The target is a DUF167 domain-containing protein from Thermithiobacillus.

Target sequence: MSQAAPAPYRWVAGDLILSVHVQPGAKRTQVAGLHAGAVKIRLQARPVEGAANAALIAFLAEQFGLPRKAVQILQGESSREKRLRLRTPAPERVAAVLQSWVLQA

Starting binder sequence: SKKLKKILKILKEIEQVFDRFINDKKRAVREYKERKRKAKSGGEADAAEAKLISDLNSAIMNFPLDMHLKFAAIYKVLNQ

Backbone model:
């Protein structure tokens, strides 16, 4: 069996786990693609610590139809490489969002 | 052609989606057997069963999502 890069998304116990790579300082927030097991996100955020994390949480909450409190950074708070838990997003919404990200990349 | 090569690659990746589902199931069952073997109480045995069901549910949710996104990728190639 050939080896494949791990998916940047996984359902775990009703939650969605996302792996993201964040590039702060963009003019507008946009998903740049799904590469090497992560969602690459160019993020519009001020160049101060914490602003990028708040902008990322806000973006993902809006995309998946969740309150911000349902979006939690699990790993990588100070890193461009982050893992997040999205609590109980609707499966149809997840499929639609990820599909749109695949199509635009 | 380039399109054909891209489509054939995605079809190969679909094979890997099936493999991942099978492997997720095998791992969930293997981990359940180990937890049940180590269980020292009915409560620990019940927790082992609940974890197995949760793991199998995750696999059942991940497989159709993986497939959905592979078909989206094929659609993108065909409509370029």
């Amino acid at each position: 069996m050939s080896q494949a890069a791990p998916a940047p998304y996984r359902w775990v116990a009703g939650d969605l786990i996302l792996s993201v790579h964040v590039q702060p300082g963009a003019k507008r927030t946009q998903v740049a693609g799904l590469h090497a097991g992560a969602v690459k996100i160019r993020l519009q955020a001020r160049p101060v610590e914490g602003a990028a994390n708040a902008a990322l949480i806000a973006f993902l909450a809006e995309q998946f139809g969740l309150p911000r409190k349902a979006v939690q950074i699990l790993q990588g708070e100070s890193s461009r490489e982050k893992r997040l838990r999205l609590r109980t997003p609707a499966p149809e919404r997840v499929a639609a969002v990820l599909q749109s990200w695949v199509l635009q990349a | 052609s380039k399109k054909l090569k891209k489509i054939l690659k995605i079809l190969k990746e679909i094979e890997q989606v099936f493999d991942r589902f099978i492997n997720d199931k095998k791992r969930a069952v293997r981990e359940y057997k180990e937890r049940k073997r180590k269980a020292k109480s009915g409560g620990e045995a019940d927790a082992a069963e609940a974890k197995l069901i949760s793991d199998l549910n995750s696999a059942i949710m991940n497989f159709p999502l993986d497939m959905h996104l592979k078909f989206a990728a094929i659609y993108k190639v065909l409509n370029q």

All structures here are predicted, and every outcome rests on scoring their interfaces rather than on measurement.

Candidate 1 makes two swaps in the binder's second helix, M61R and A73R. M61 packs against target W11 and P91, while A73 only grazes target V102. The candidate is a poorer predicted binder than the starting design, which remains the reference. R61 keeps W11 but loses P91, R73 packs against V102, and binder K76 shifts a hydrogen bond from the V102 backbone to that of target L103. Charged side chains may suit these nonpolar surfaces badly, though neither swap is isolated.

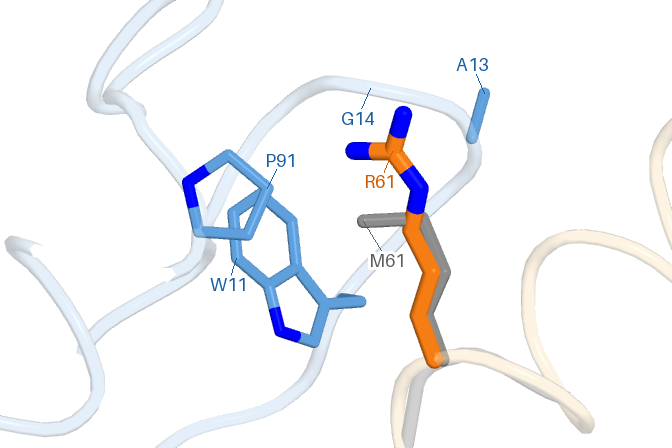
M61R near target W11, A13, G14 and P91, with the old side chain gray, the new one orange and target residues blue. The close-ups each come from a single predicted structure, whose polar contacts are dashed; the discussion ignores those that don't recur across predictions.

Candidate 2 combines L69M and A72V in the same helix. L69 rests on target Y9, L98 and Q99, and A72 is in marginal contact with target Q99, V102 and L103. By the score the pair is superior, and it becomes the reference. M69 extends its contacts to V102, and V72 packs against all three neighbours. Fuller nonpolar coverage of this target helix probably outweighs the loss of binder D66's hydrogen bond to Y9 and its salt bridge to target R10.

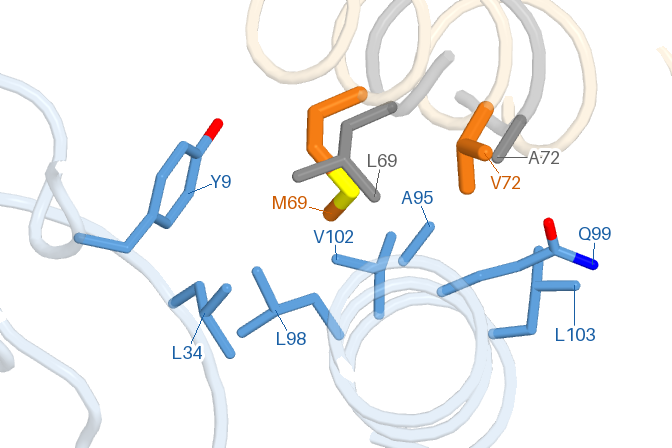
L69M and A72V with target Y9, L34, A95, L98, Q99, V102 and L103.

Candidate 3 carries Q80L at the binder's C-terminus, where glutamine has no stable contact with the target. Predicted binding is essentially unchanged, and the swap is not kept. Leucine finds no partner either, so its nonpolar surface apparently has nothing to contribute here.

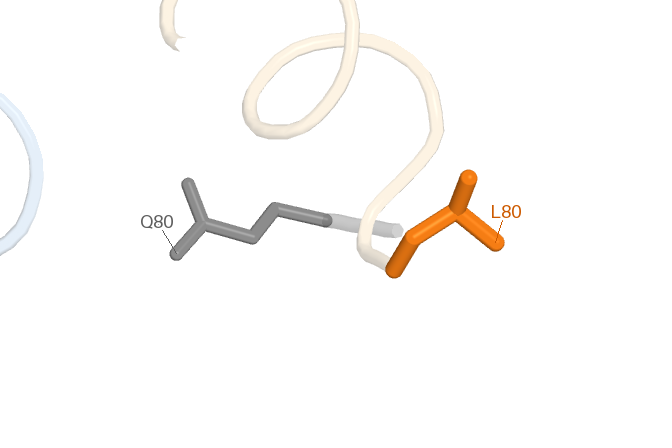
Q80L, with the old binder superimposed on the new pose and no target residue close enough to draw.

In candidate 4, S54P accompanies M61L, both in the second helix. S54 brushes target A13, and M61 lies against target W11 and P91. The result is inferior by the score, so the reference stands. L61 retains both partners, whereas P54 makes no lasting contact. Proline lacks the backbone NH that helices use for hydrogen bonding and may disturb this one, but its effect cannot be separated from that of M61L.

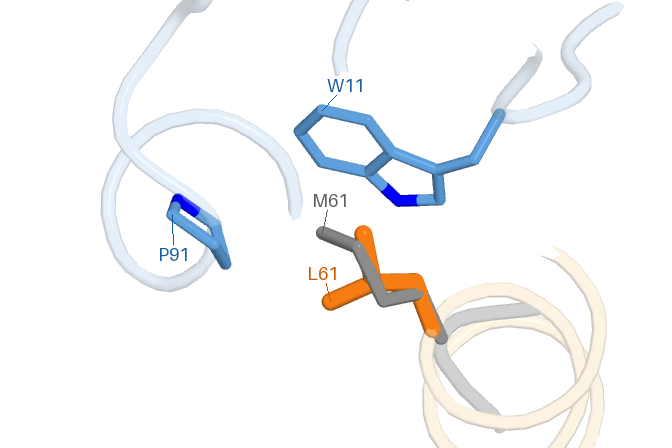
M61L beside target W11 and P91.

Candidate 5 tests L65V, midway along the second helix, where leucine packs among target Y9, V94, A95 and L98. This is a far poorer predicted binder and is discarded. The complex can no longer be modelled with confidence, so no new contacts can be assigned. Valine is shorter and branches close to the backbone, and it likely cannot fill this hydrophobic site.

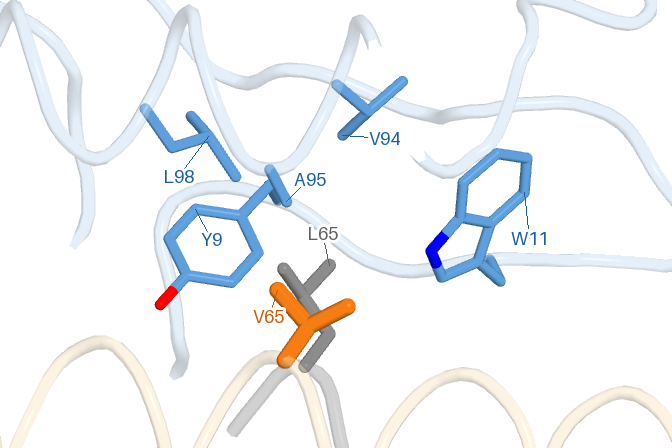
L65V among target Y9, W11, V94, A95 and L98.

Candidate 6 introduces V72F, replacing a valine that sits against target Q99, V102 and L103. The score places it below the reference, which is retained. F72 touches the same residues, but binder M69 loses V102 and binder K76 loses its hydrogen bond to the backbone of target A105. The ring may be too bulky to fit without displacing its neighbours.

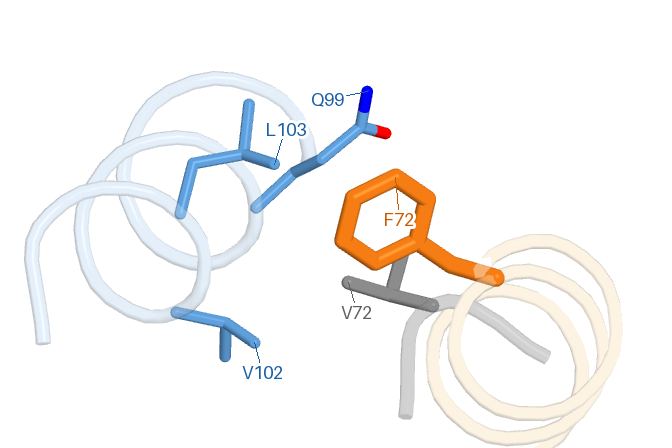
V72F against target Q99, V102 and L103.

Candidate 7 makes the swap S54I, at the serine that lightly touches target A13. It is a better predicted binder and takes over as the reference. I54 packs against A13, a loop residue at the edge of the site. A larger nonpolar side chain probably covers the alanine's methyl group in a way that serine cannot.

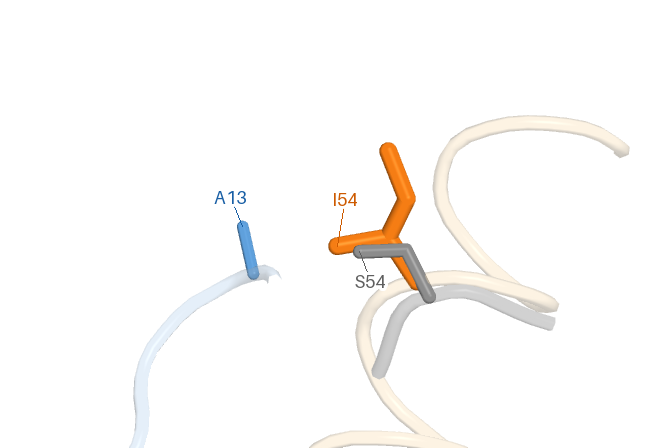
S54I next to target A13.

Candidate 8 carries N62W in the second helix. N62 packs against target R10 and W11 and hydrogen-bonds to the W11 backbone. By the score it is far inferior, and the swap is dropped. No reliable binding arrangement emerges. Asparagine's small amide is well suited to pairing with the backbone of a strand, and tryptophan likely both forfeits that bond and crowds the site.

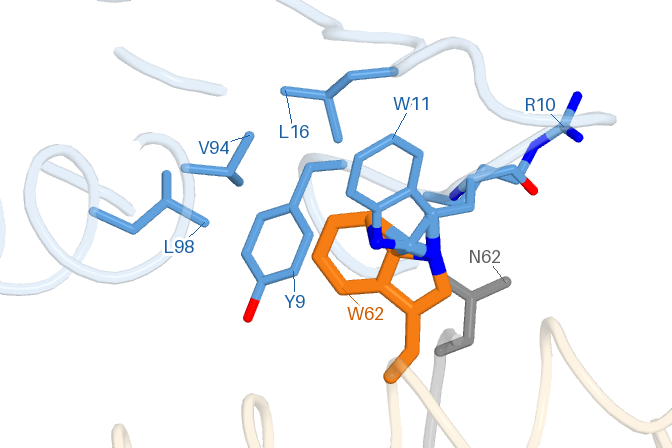
N62W with target Y9, R10, W11, L16, V94 and L98.

Candidate 9 brings together K25L in the first helix with N57E and P64A in the second. None of the original residues has a persistent target contact. The combination is superior by the score, and all three swaps enter the reference. The new residues also stay clear of the target, so contacts do not explain the gain. Replacing a proline with alanine could steady the helix beside binder L65, but no swap can be credited individually.

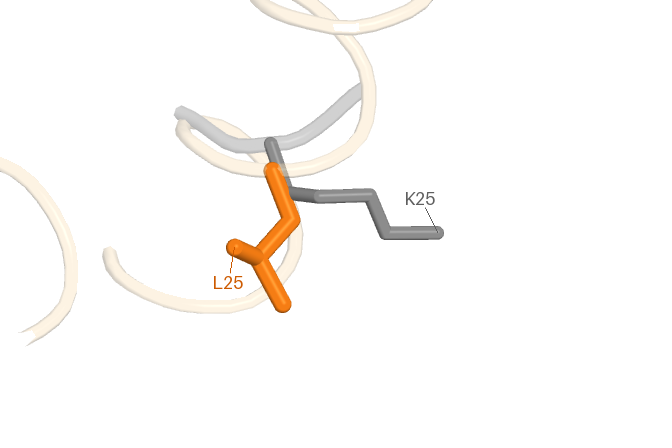
K25L, with no target residue near enough to be drawn.

Candidate 10 combines Q16R, N62W and H68Y. Q16, in the first helix, skims target A4, and N62 holds target R10 and W11. H68, in the second helix, packs against target A95 and hydrogen-bonds to its backbone and to target Q99. A much poorer predicted binder results, leaving the reference in place. The modelled complex is too uncertain to interpret. N62W alone had this effect in candidate 8, so little can be inferred about the other swaps.

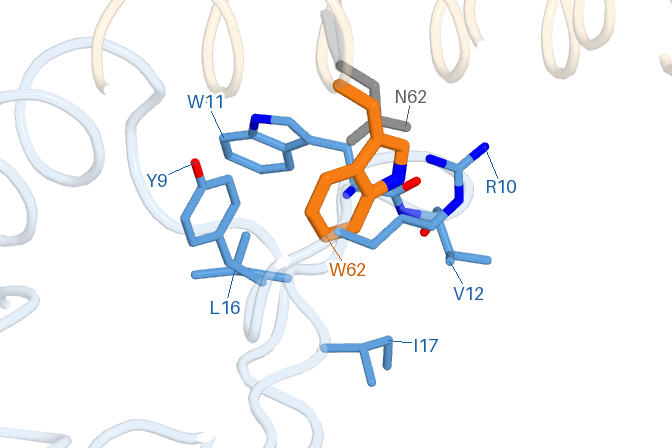
N62W with target Y9, R10, W11, V12, L16 and I17, with the variant superimposed on the earlier design's pose.

Candidate 11 pairs I54A with K76Y. I54 covers target A13, while K76, late in the second helix, hydrogen-bonds to the backbone of target V102 and packs against target L103. The pair is inferior by the score and is set aside. A54 loses A13, and Y76 keeps L103 but not the hydrogen bond. Either loss could matter: alanine has little reach, and a rigid ring may not place a donor where flexible lysine can.

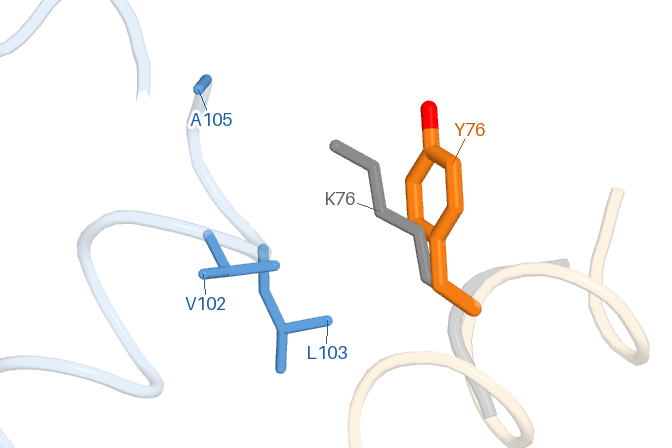
K76Y near target V102, L103 and A105.

Candidate 12 contains M61L, M69S and V72L. In the reference, M61 contacts target W11, M69 spans target Y9, L98, Q99 and V102, and V72 meets target Q99, V102 and L103. Predicted binding is far poorer, and none of the swaps is kept. L61 adds target P91, but S69 only grazes Y9 and V102, L72 loses L103, and binder L65 loses W11 and target A95. A gap left by the small, polar serine is a plausible cause, although the other swaps may contribute.

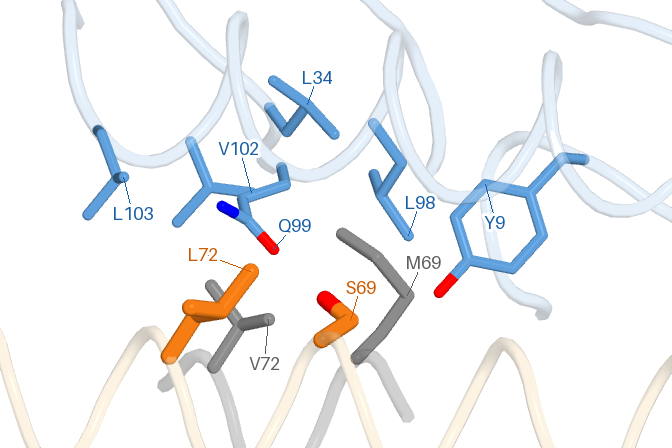
M69S and V72L with target Y9, L34, L98, Q99, V102 and L103.

Candidate 13 tests V72M, again at the valine packed against target Q99, V102 and L103. It is a poorer predicted binder than the reference and is not adopted. M72 retains only Q99, and binder M69 loses its own contact with that residue. Together with V72F, this suggests that the site suits a compact side chain and that added size upsets nearby packing.

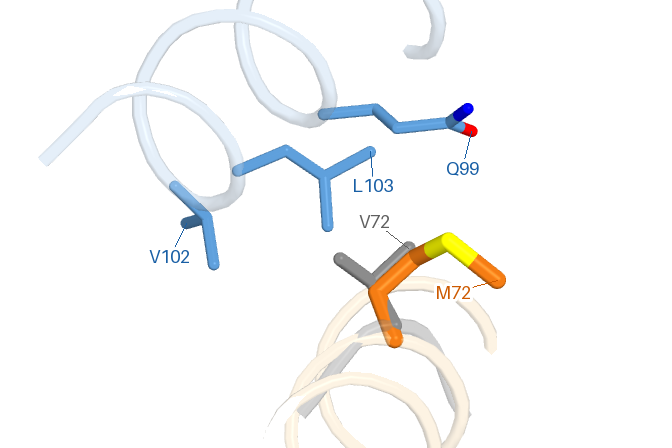
V72M beside target Q99, V102 and L103.

Candidate 14 joins M61F with H68D. M61 leans on target W11, and H68 has its hydrogen bonds to target Q99 and the A95 backbone. The score rates it far inferior, so the reference holds. F61 contacts both W11 and target P91, but D68 scarcely reaches A95 or Q99, and the salt bridge from binder D24 to target R10 disappears. Aspartate is shorter than histidine and cannot donate a hydrogen bond when charged, which may explain much of the decline, though M61F is not cleared.

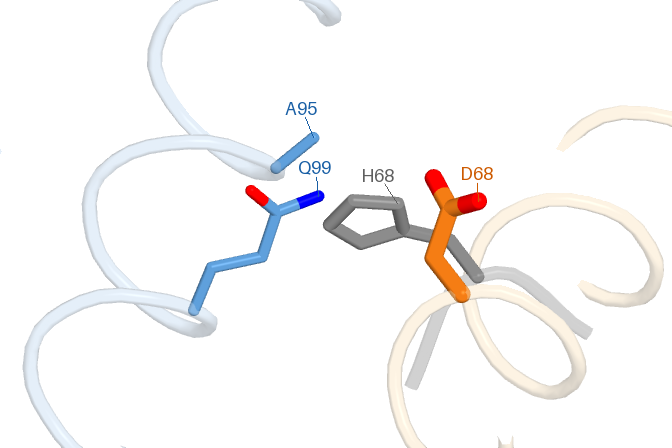
H68D near target A95 and Q99.

Candidate 15 reverses a charge in the first helix with R27E. R27 has no consistent target contact in the reference, although it lay near the like-charged target R10 in candidate 2. The two designs are about level by the score, and the reference is kept. E27 forms no salt bridge, suggesting that the position is too loosely associated with R10 for its charge to matter much.

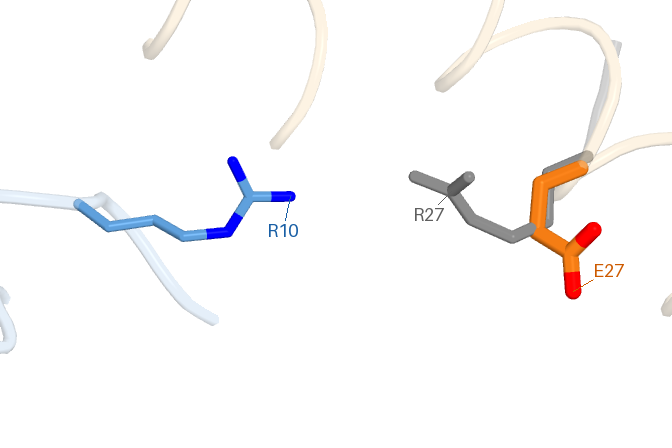
R27E and target R10.

Candidate 16 makes the swaps D24Q, I54A and L65Q. D24, in the first helix, pairs with target R10, I54 packs against target A13, and L65 now contacts target Y9, W11, V94, A95 and L98. It is a far poorer predicted binder and is rejected. Q24 and A54 lose their partners, and Q65 keeps only Y9 and L98. A polar amide in the hydrophobic site is probably costly, in line with this position's sensitivity to L65V, but the simultaneous losses cannot be ranked.

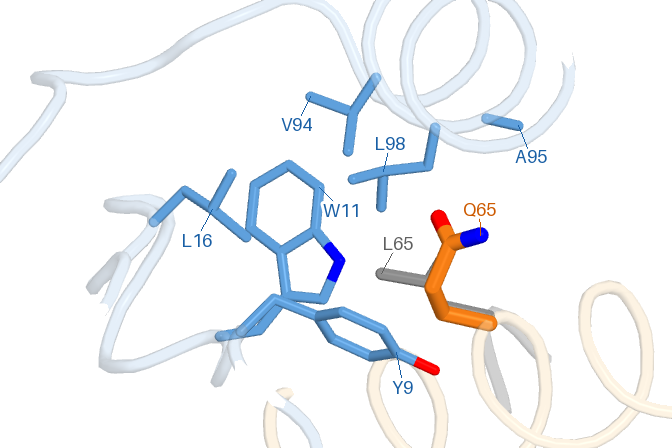
L65Q among target Y9, W11, L16, V94, A95 and L98.

Candidate 17 couples D66I with V72A in the second helix. D66 makes only glancing contact with target A7 and Y9, while V72 packs against target Q99, V102 and L103. The candidate is far inferior by the score, and the reference is unchanged. I66 remains as peripheral as aspartate, and A72 merely brushes Q99 and L103. Binder Y75 also loses its contact with L103, and binder D24 its salt bridge to target R10. Underfilling position 72 is a likely contributor, though D66I may share responsibility.

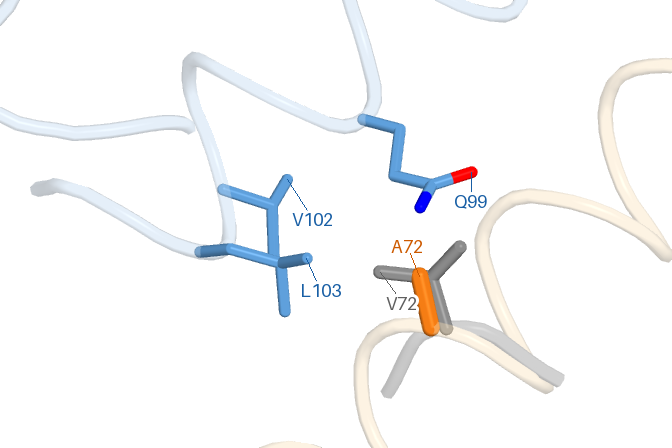
V72A with target Q99, V102 and L103.

The best design overall is candidate 9, which carries K25L, S54I, N57E, P64A, L69M and A72V. It is a far better predicted binder than the starting design, and its interface is modelled with confidence.

Final binder sequence: SKKLKKILKILKEIEQVFDRFINDLKRAVREYKERKRKAKSGGEADAAEAKLIIDLESAIMNFALDMHMKFVAIYKVLNQ

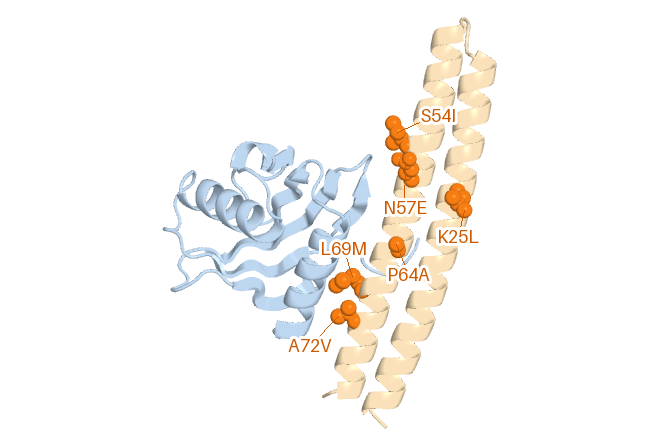
The final complex, with the target pale blue, the binder pale orange and side chains that differ from the start as orange spheres.

The predictions favor a binder that lays one helix across the target's Y9–W11 strand and the helix bearing V94 to L103. Its nonpolar core needs closely fitted side chains: leucine at 65 against target Y9, W11, V94, A95 and L98, methionine at 69 reaching from Y9 to V102, and a compact valine at 72 against Q99, V102 and L103. At the margins, binder I54 covers target A13, M61 rests on W11, and Y75 rests on L103.

Polar contacts surround this core. Binder S58, N62, H68 and K76 hydrogen-bond to the target backbone at A13, W11, A95 and V102 respectively, H68 also bonds to Q99, and D24 pairs with R10. The clearest changes to avoid are shortening position 65 to valine, placing tryptophan at 62 and enlarging 72. Evidence from combined swaps also argues, less firmly, against polar residues at 65 or 69, alanine at 54 or 72, replacing M61, H68 or K76, and proline within the binding helix. The swaps tried at positions 27 and 80 make little difference to predicted binding.